Fitting a minibinder to a peptidase

A tryptophan sits on an exposed strand of the target, a peptidase, with other aromatic rings and a glycine-rich loop nearby. A 94-residue minibinder is modelled against this site. All structures and changes in binding described here come from computation, not from laboratory measurement.

Target sequence: MLTKNFSLSEFQSRDGSTTPDSVILNIQKLANNLQIIRDAINAPITINSGYRSPTHNKNIGGVSNSQHVLGKAADITAKGYSSSELHEIILDLIKQGKIINGGVGLYDGFVHYDVRDYSARWSFLTEKKNLN

Starting binder: MNFTLIEESIEVESKTERTLPDGKILIERVVAYYVKFEDGIEKRVRLRVKQFYEGDKLVEVITELLSSELNAEELNKLSNIVDFFLDDEPMRKL

Predicted complex (target, then binder):
């Protein structure tokens, strides 16, 4: 177990590739931050996409330097929360200094969180679409 | 649904650079990102990308969706591509 609620297998590349040791170190750092989010929402978090092997990432159209290829990113959902609600909680935890101020992307149906070395923000919800 | 991309291209519509009051450098671009699928249909996404530097070190990136011909499902798949616009090295070349 990487943390109380997250195991390494939840981050495995969808193509079943072996996770390199250097990537496991990054996944541990990511899981520590996800555990803080999990504790704050007190609800299960599902990792829809975690580590992506370079081959898998290329096959799904990702860029070669994706944070997912480094094991630093997860696309997540939380039981009982919309992506907008989860997004707001993550931003608030960053503001409080409780989790790493990395990448946060808002999508229709999930949130991307990563532990990169700089702040990155994006949203692919339109203003009117995400209210329904 | 798995949408197969066969071609992509990027056009920089505008680029500005300015020094902020706190000394950071802001490089702002409006980019048009074009994707072509197996059915031959080309679709456009327009983004505003702001990169903030302390000296030569990237310290913050903000990306705004300006317009999109992609639907929600297609935009969700764009997460696999957006890292190009969020990383310093690829954007330095534009």
């Amino acid at each position: 177990m990487l943390t109380k609620n997250f195991s390494l297998s939840e981050f495995q590349s969808r193509d079943g590739s072996t996770t390199p040791d250097s990537v496991i170190l990054n996944i541990q750092k990511l899981a520590n931050n996800l555990q803080i989010i999990r504790d704050a929402i007190n609800a299960p978090i599902t990792i829809n996409s975690g580590y992506r092997s370079p081959t898998h990432n290329k096959n799904i159209g990702g860029v070669s330097n994706s944070q997912h290829v480094l094991g630093k990113a997860a696309d997540i959902t939380a039981k009982g929360y919309s992506s907008s609600e989860l997004h707001e909680i993550i931003l608030d935890l960053i503001k409080q200094g409780k989790i790493i101020n990395g990448g946060v992307g808002l999508y229709d149906g999930f949130v991307h969180y990563d532990v990169r070395d700089y702040s990155a923000r994006w949203s692919f919800l339109t203003e009117k679409k995400n209210l329904n | 649904m798995n949408f197969t991309l066969i071609e992509e291209s990027i056009e920089v519509e505008s680029k500005t650079e300015r020094t902020l009051p706190d000394g950071k450098i802001l490089i702002e671009r409006v980019v048009a990102y074009y994707v072509k699928f197996e059915d031959g249909i080309e679709k456009r996404v327009r983004l505003r990308v702001k990169q903030f530097y302390e000296g030569d070190k990237l310290v913050e990136v903000i990306t705004e969706l300006l317009s999109s011909e992609l639907n929600a499902e297609e935009l969700n798949k764009l997460s696999n591509i957006v890292d190009f616009f969020l990383d310093d090295e690829p954007m330095r070349k534009l």

The binder's fifth strand pairs with target Ser119 and Arg121 through backbone hydrogen bonds, while its first helix lies against target Tyr107, Phe110, Trp122 and Phe124. Each round alters the best design so far and is compared with it. Residues belong to the binder unless marked as the target's.

Round 1. What does Ala72 to Ser do in the first helix?

Prediction: Computed affinity is about the same. Serine keeps the contact with target Asp108 and adds a hydrogen bond to target Thr126, without evident benefit. The substitution is not kept.

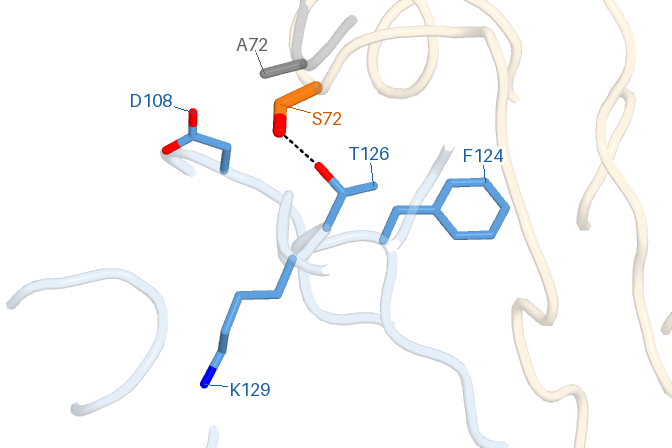
Ala72 to Ser near target Asp108 and Thr126, with the old side chain gray, the new one orange and target residues blue. Each close-up shows one of several predicted models, with close polar atoms joined by dashes; a bond that most other predictions lack is treated as absent in the text.

Round 2. What follows from Val61 to Phe, Asn80 to Trp, Leu86 to Ile and Asp88 to Ile?

Prediction: Modelled affinity is lower. Trp80 spreads from the helix over target Ile60, Gly61 and Gly62 but gives up asparagine's hydrogen bond to target Arg52. Ile86 loses the backbone hydrogen bond to target Tyr118. These losses may outweigh the added surface, though no substitution is tested alone.

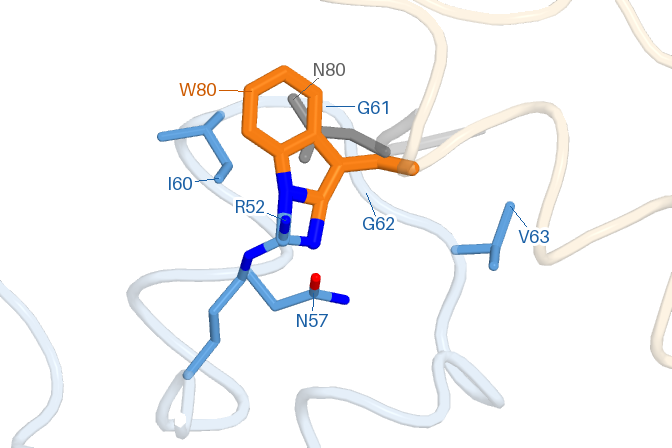
Asn80 to Trp beside target Arg52, Ile60, Gly61 and Gly62.

Round 3. How do Val61 to Ala, Asn76 to His, Asp83 to Ser and Asp87 to Leu fare?

Prediction: Expected affinity hardly changes. The binder shifts, and Ser83 lacks aspartate's salt bridge to target Arg116. Ala61 preserves the strand pairing, which uses backbone atoms, and Ser79 gains a hydrogen bond to target Tyr107, perhaps compensating.

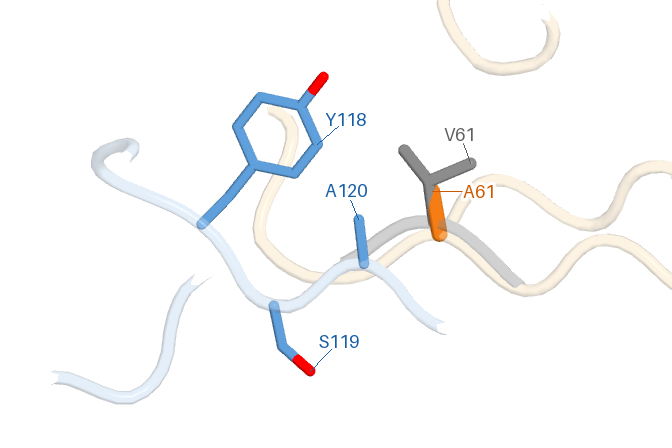
Val61 to Ala near target Tyr118, Ser119 and Ala120.

Round 4. Does Glu60 to Asp, in the pairing strand, matter?

Prediction: Computed affinity stays level. The shorter side chain keeps its charge and its contact with target Ser119, to which it now also hydrogen bonds. An exposed bond competes with water, which may explain why it adds little.

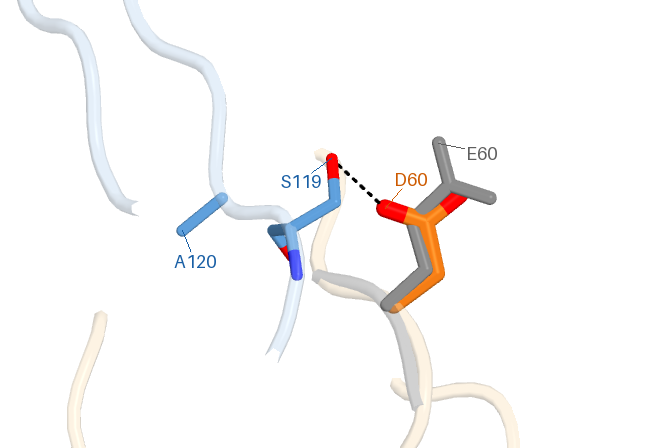
Glu60 to Asp beside target Ser119 and Ala120.

Round 5. What comes of Ile62 to Glu, Asn76 to Ile, Ser79 to Trp and Asn80 to Thr?

Prediction: The variant has lower predicted affinity. It cannot be placed reliably, so its contacts are unknown. The replaced asparagines hydrogen bond to target Asp108 and Arg52, and Ser79 lies against target Tyr107, so lost bonds and crowding are both plausible causes.

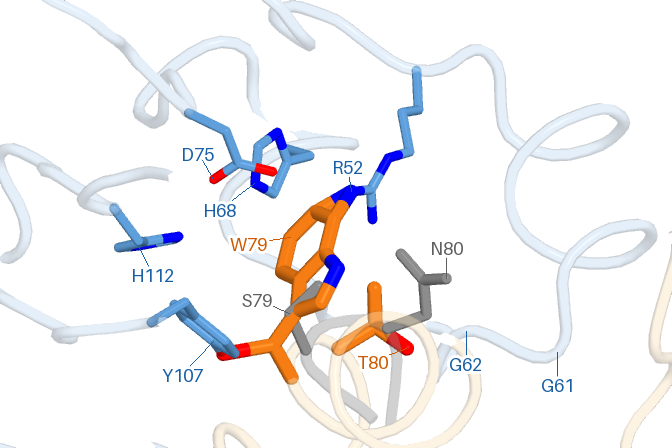
Asn80 to Thr and Ser79 to Trp near target Arg52, His68 and Tyr107.

Round 6. What is the effect of Leu47 to Lys, in the fourth strand?

Prediction: Modelled affinity is far lower. Leucine only grazes target Phe124, and the variant yields no dependable complex, so the contacts do not explain the size of the drop. A charge may be costly in these nonpolar surroundings, or may disturb the binder's own packing.

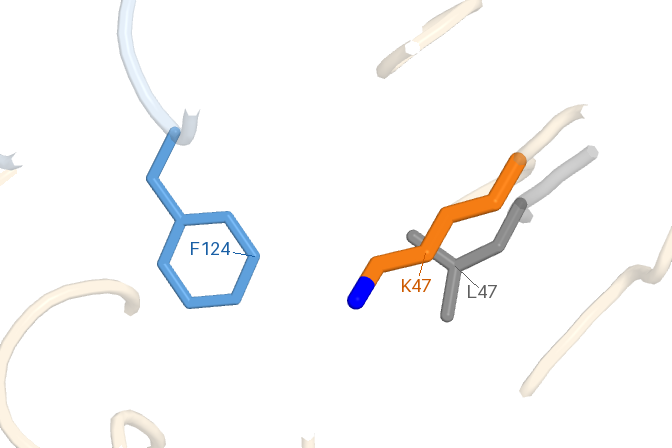
Leu47 to Lys near target Phe124.

Round 7. What about Leu47 to Trp, Asn76 to Arg, Lys77 to Tyr and Asn80 to Met?

Prediction: Lower affinity is expected. Trp47 reaches target Phe124 and Met80 covers the target's glycine-rich loop, but the asparagines' hydrogen bonds to target Asp108 and Arg52 disappear. As in round 2, added bulk may be a poor trade for polar contacts.

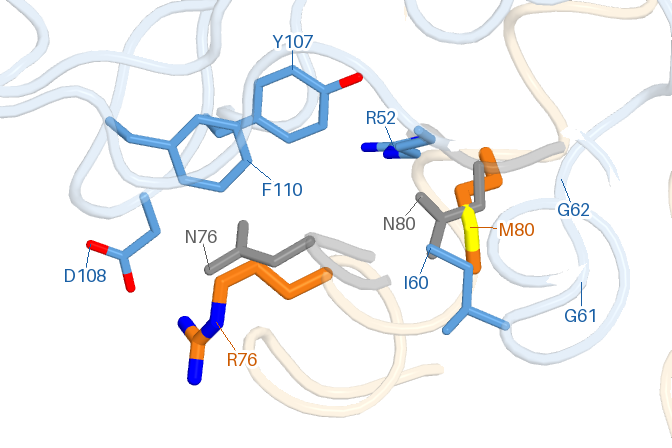
Asn80 to Met and Asn76 to Arg near target Arg52, Ile60, Asp108 and Phe110.

Round 8. How does the design respond to Leu65 to Trp, Asn80 to Val, Asp83 to Trp and Phe84 to Glu?

Prediction: Its computed affinity is lower. In a shifted pose, Trp83 meets target Tyr118 and Trp122, and Glu84 takes over the salt bridge to target Arg116. Earlier turns of the helix lose contact with target Tyr107 and Phe110, possibly costing more than is gained.

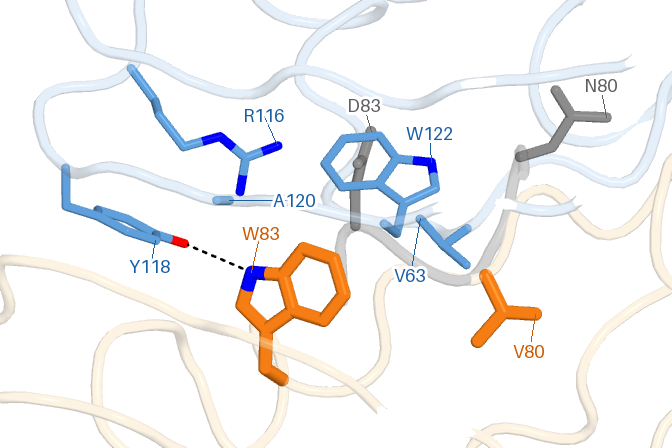
Asp83 to Trp and Asn80 to Val near target Val63, Tyr118 and Trp122, with the old binder laid onto the new pose.

Round 9. What happens with Asp88 to Glu, in the second helix?

Prediction: Expected affinity is essentially unchanged. Neither acid makes steady contact with the target. Nearby Leu86 loses its contacts with target Tyr118 and Trp122 at no apparent cost.

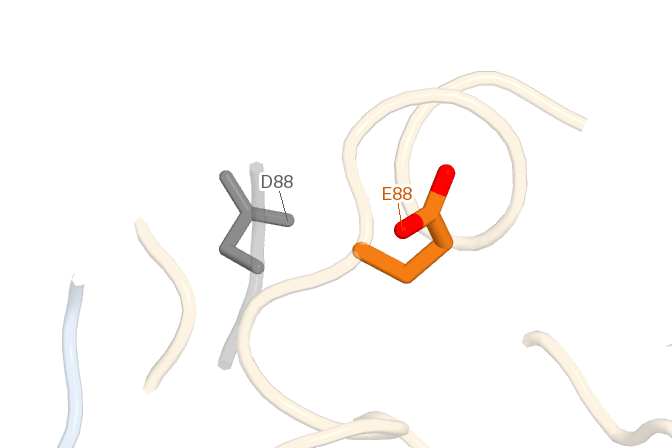
Asp88 to Glu, with the old binder laid onto the new pose and no target residue close enough to draw.

Round 10. Where do Val61 to Asp, Leu75 to Phe, Leu78 to Ile and Val82 to Leu lead?

Prediction: Modelled affinity is much lower, and no reliable pose emerges. Val61 rests against target Tyr118 and Ala120, where a carboxylate could be poorly solvated. The other substitutions reshape the helix near target Phe124 and may share the blame.

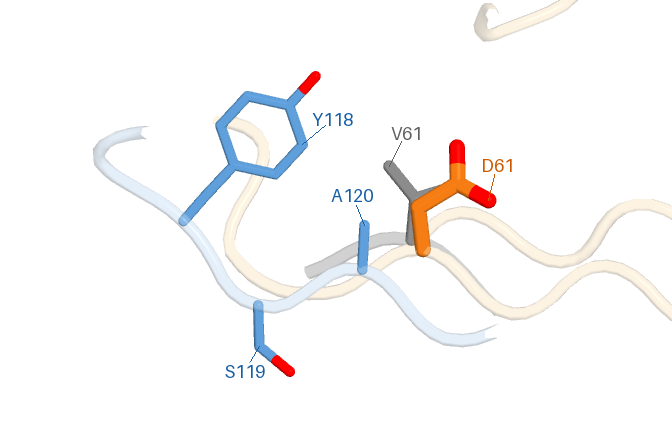
Val61 to Asp near target Tyr118, Ser119 and Ala120.

Round 11. What results from Asn76 to His, Asn80 to His, Phe84 to Asp and Leu86 to Lys?

Prediction: There is little change in computed affinity. The binder moves, and Asp84 gains hydrogen bonds to target Ser66 and Gln67 and a salt bridge to target Arg116. However, Asp84 nears target Asp114 and Asp83 nears target Asp75, so repulsion may offset the gains. The starting binder remains the best design so far.

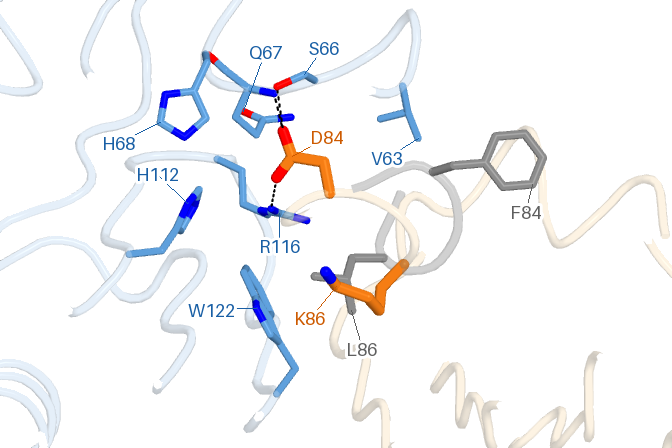
Phe84 to Asp and Leu86 to Lys near target Ser66, Gln67, Arg116 and Trp122, with the old binder laid onto the new pose.

Round 12. How do Leu47 to Phe, Leu65 to Asp, Asp83 to Leu and Phe84 to Asn compare?

Prediction: They give far lower expected affinity, with the binder's placement uncertain. Asp65 puts a charge where leucine touches target Phe124, while Leu83 removes the charge that pairs with target Arg116. Either mismatch could contribute.

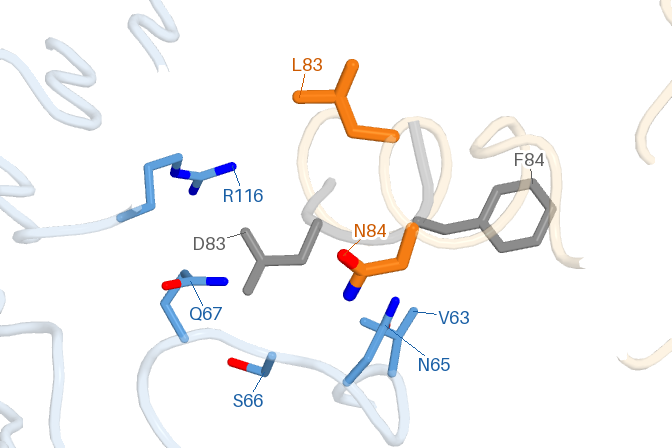
Asp83 to Leu and Phe84 to Asn near target Val63, Ser66 and Arg116, with the variant laid onto the earlier pose.

Round 13. What does Leu86 to Asn do at the end of the first helix?

Prediction: Computed affinity is higher. Both residues touch target Trp122 and make a backbone hydrogen bond to target Tyr118, so these contacts do not explain the gain. A small amide may better suit the polar surroundings of target Arg116. This variant becomes the best design so far.

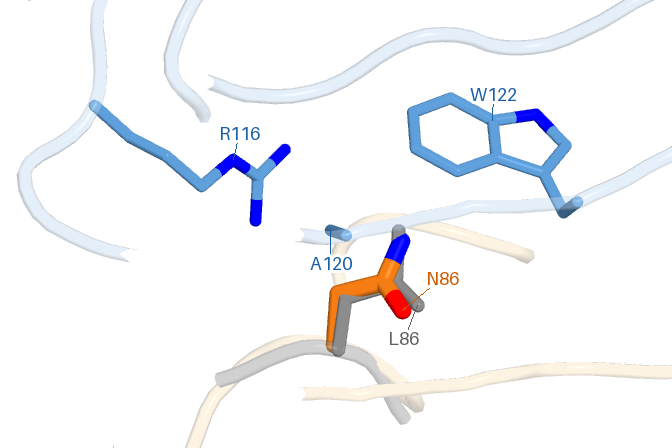
Leu86 to Asn near target Arg116, Ala120 and Trp122.

Round 14. What follows from Val61 to Gln, Ser79 to Phe, Val82 to Ile and Asn86 to Val?

Prediction: Affinity is modelled as lower. The strand pairing survives, but Gln61 loses valine's packing against target Tyr118 and Ala120. Positions 82 and 86 let go of target Trp122, and Val86 lacks the bond to target Tyr118. A looser fit around these rings may be responsible, and Asn86 stays.

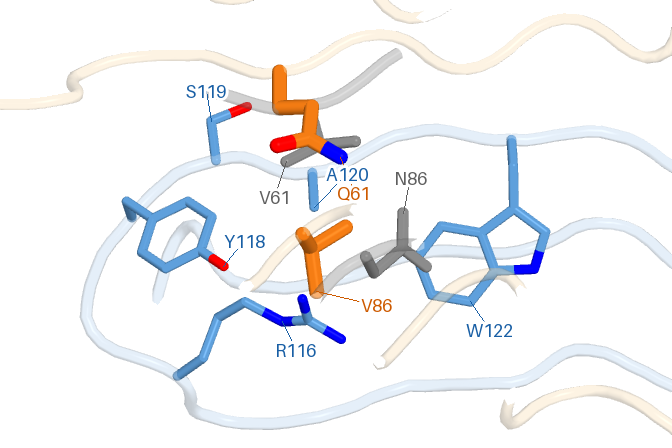
Val61 to Gln and Asn86 to Val near target Arg116, Tyr118 and Trp122.

Round 15. Does Asn76 to Ser, in the first helix, make a difference?

Prediction: Expected affinity holds steady. In the best design so far, Asn76 touches target Tyr107 and Phe110. Serine keeps only the latter contact, while Ala72 gains one with target Thr126. A smaller polar residue seems tolerated, but it is not carried forward.

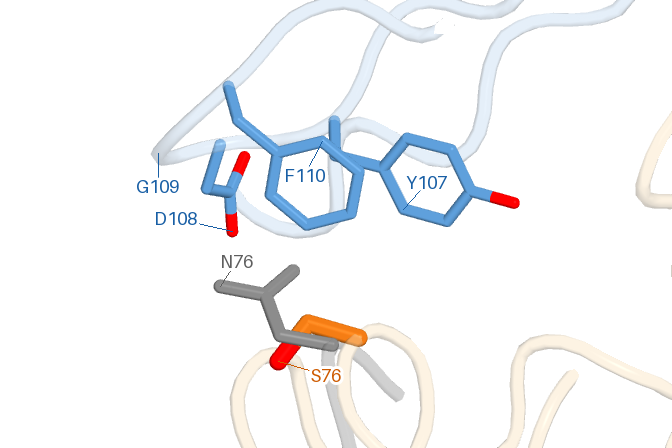
Asn76 to Ser near target Tyr107, Asp108 and Phe110.

Round 16. What comes of Leu47 to Ile, Val61 to Leu, Thr63 to Asp and Asp83 to Tyr?

Prediction: Much lower affinity is computed, with no trustworthy complex. Thr63 pairs with the backbone of target Arg121, and aspartate, a poor strand former, may unsettle that pairing. Tyr83 could also crowd target Ser66, to which Asp83 hydrogen bonds.

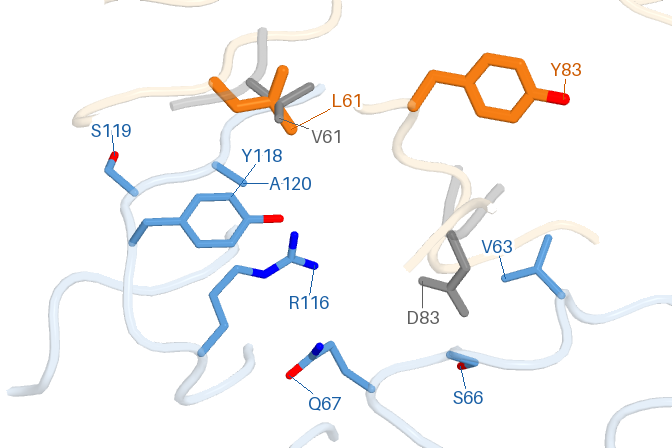
Val61 to Leu and Asp83 to Tyr near target Ser66, Arg116 and Tyr118.

Round 17. How do Arg29 to Gln, Val31 to Leu, Ala72 to Ser and Pro90 to Ile fare?

Prediction: Modelled affinity is far higher, and all four substitutions are kept. Ser72 hydrogen bonds to target Asp108, which alanine merely touches. Gln29 and Leu31, in the third strand, make no steady target contact, and Ile90, in the second helix, only brushes target Asn65. Elsewhere, Asn2, Thr4 and Thr63 gain contacts with target Ile60, Gly61 and Phe124 respectively, while Asp83 and Asp87 lose hydrogen bonds to target Ser66 and Asn65. Ala72 to Ser alone is neutral in round 1, so the combination may work by adjusting the binder's own structure, with no single substitution clearly responsible.

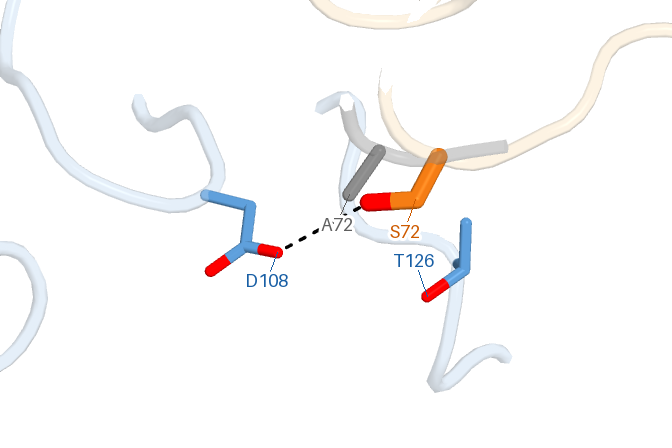
Ala72 to Ser near target Asp108 and Thr126.

The best design overall comes from round 17. It carries Arg29 to Gln, Val31 to Leu, Ala72 to Ser, Leu86 to Asn and Pro90 to Ile, and its predicted affinity is far higher than the starting binder's.

Final binder: MNFTLIEESIEVESKTERTLPDGKILIEQVLAYYVKFEDGIEKRVRLRVKQFYEGDKLVEVITELLSSELNSEELNKLSNIVDFFNDDEIMRKL

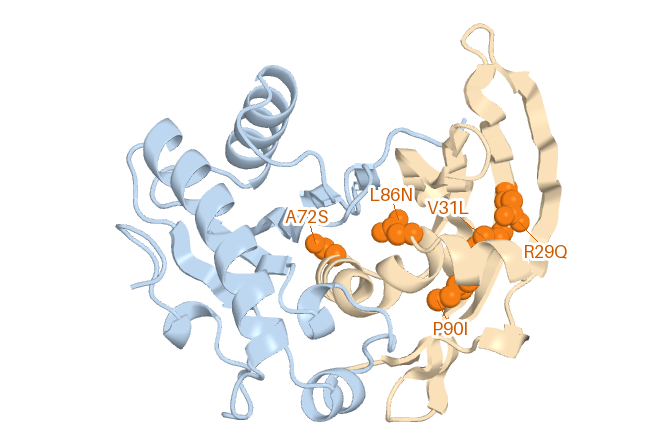
The final complex, with the target pale blue, the binder pale orange and side chains that differ from the start as orange spheres.

Against this target, the predictions favor a strand whose positions 59, 61 and 63 pair with the backbone of target Ser119 and Arg121, supported by nonpolar side chains: Leu58 and Val61 against target Tyr118, Leu47, Leu65 and Leu78 around target Phe124, and Val82 against target Trp122 and Phe124. Elsewhere on the helix they favor compact polar residues: Ser72 and Asn76 by target Asp108, Ser79 by target Tyr107, Asn80 by target Arg52, and Asp83 and Asn86 by target Arg116. Serine is tolerated at 76 and, in combination, at 83. Gln29, Leu31 and Ile90 are favored as a set with Ser72, despite their scant contact with the target.

The predictions argue most directly against lysine at 47. They also disfavor aspartate at 61, 63 or 65 and bulky hydrophobic side chains at 79, 80 or 83, although that evidence comes only from combined substitutions.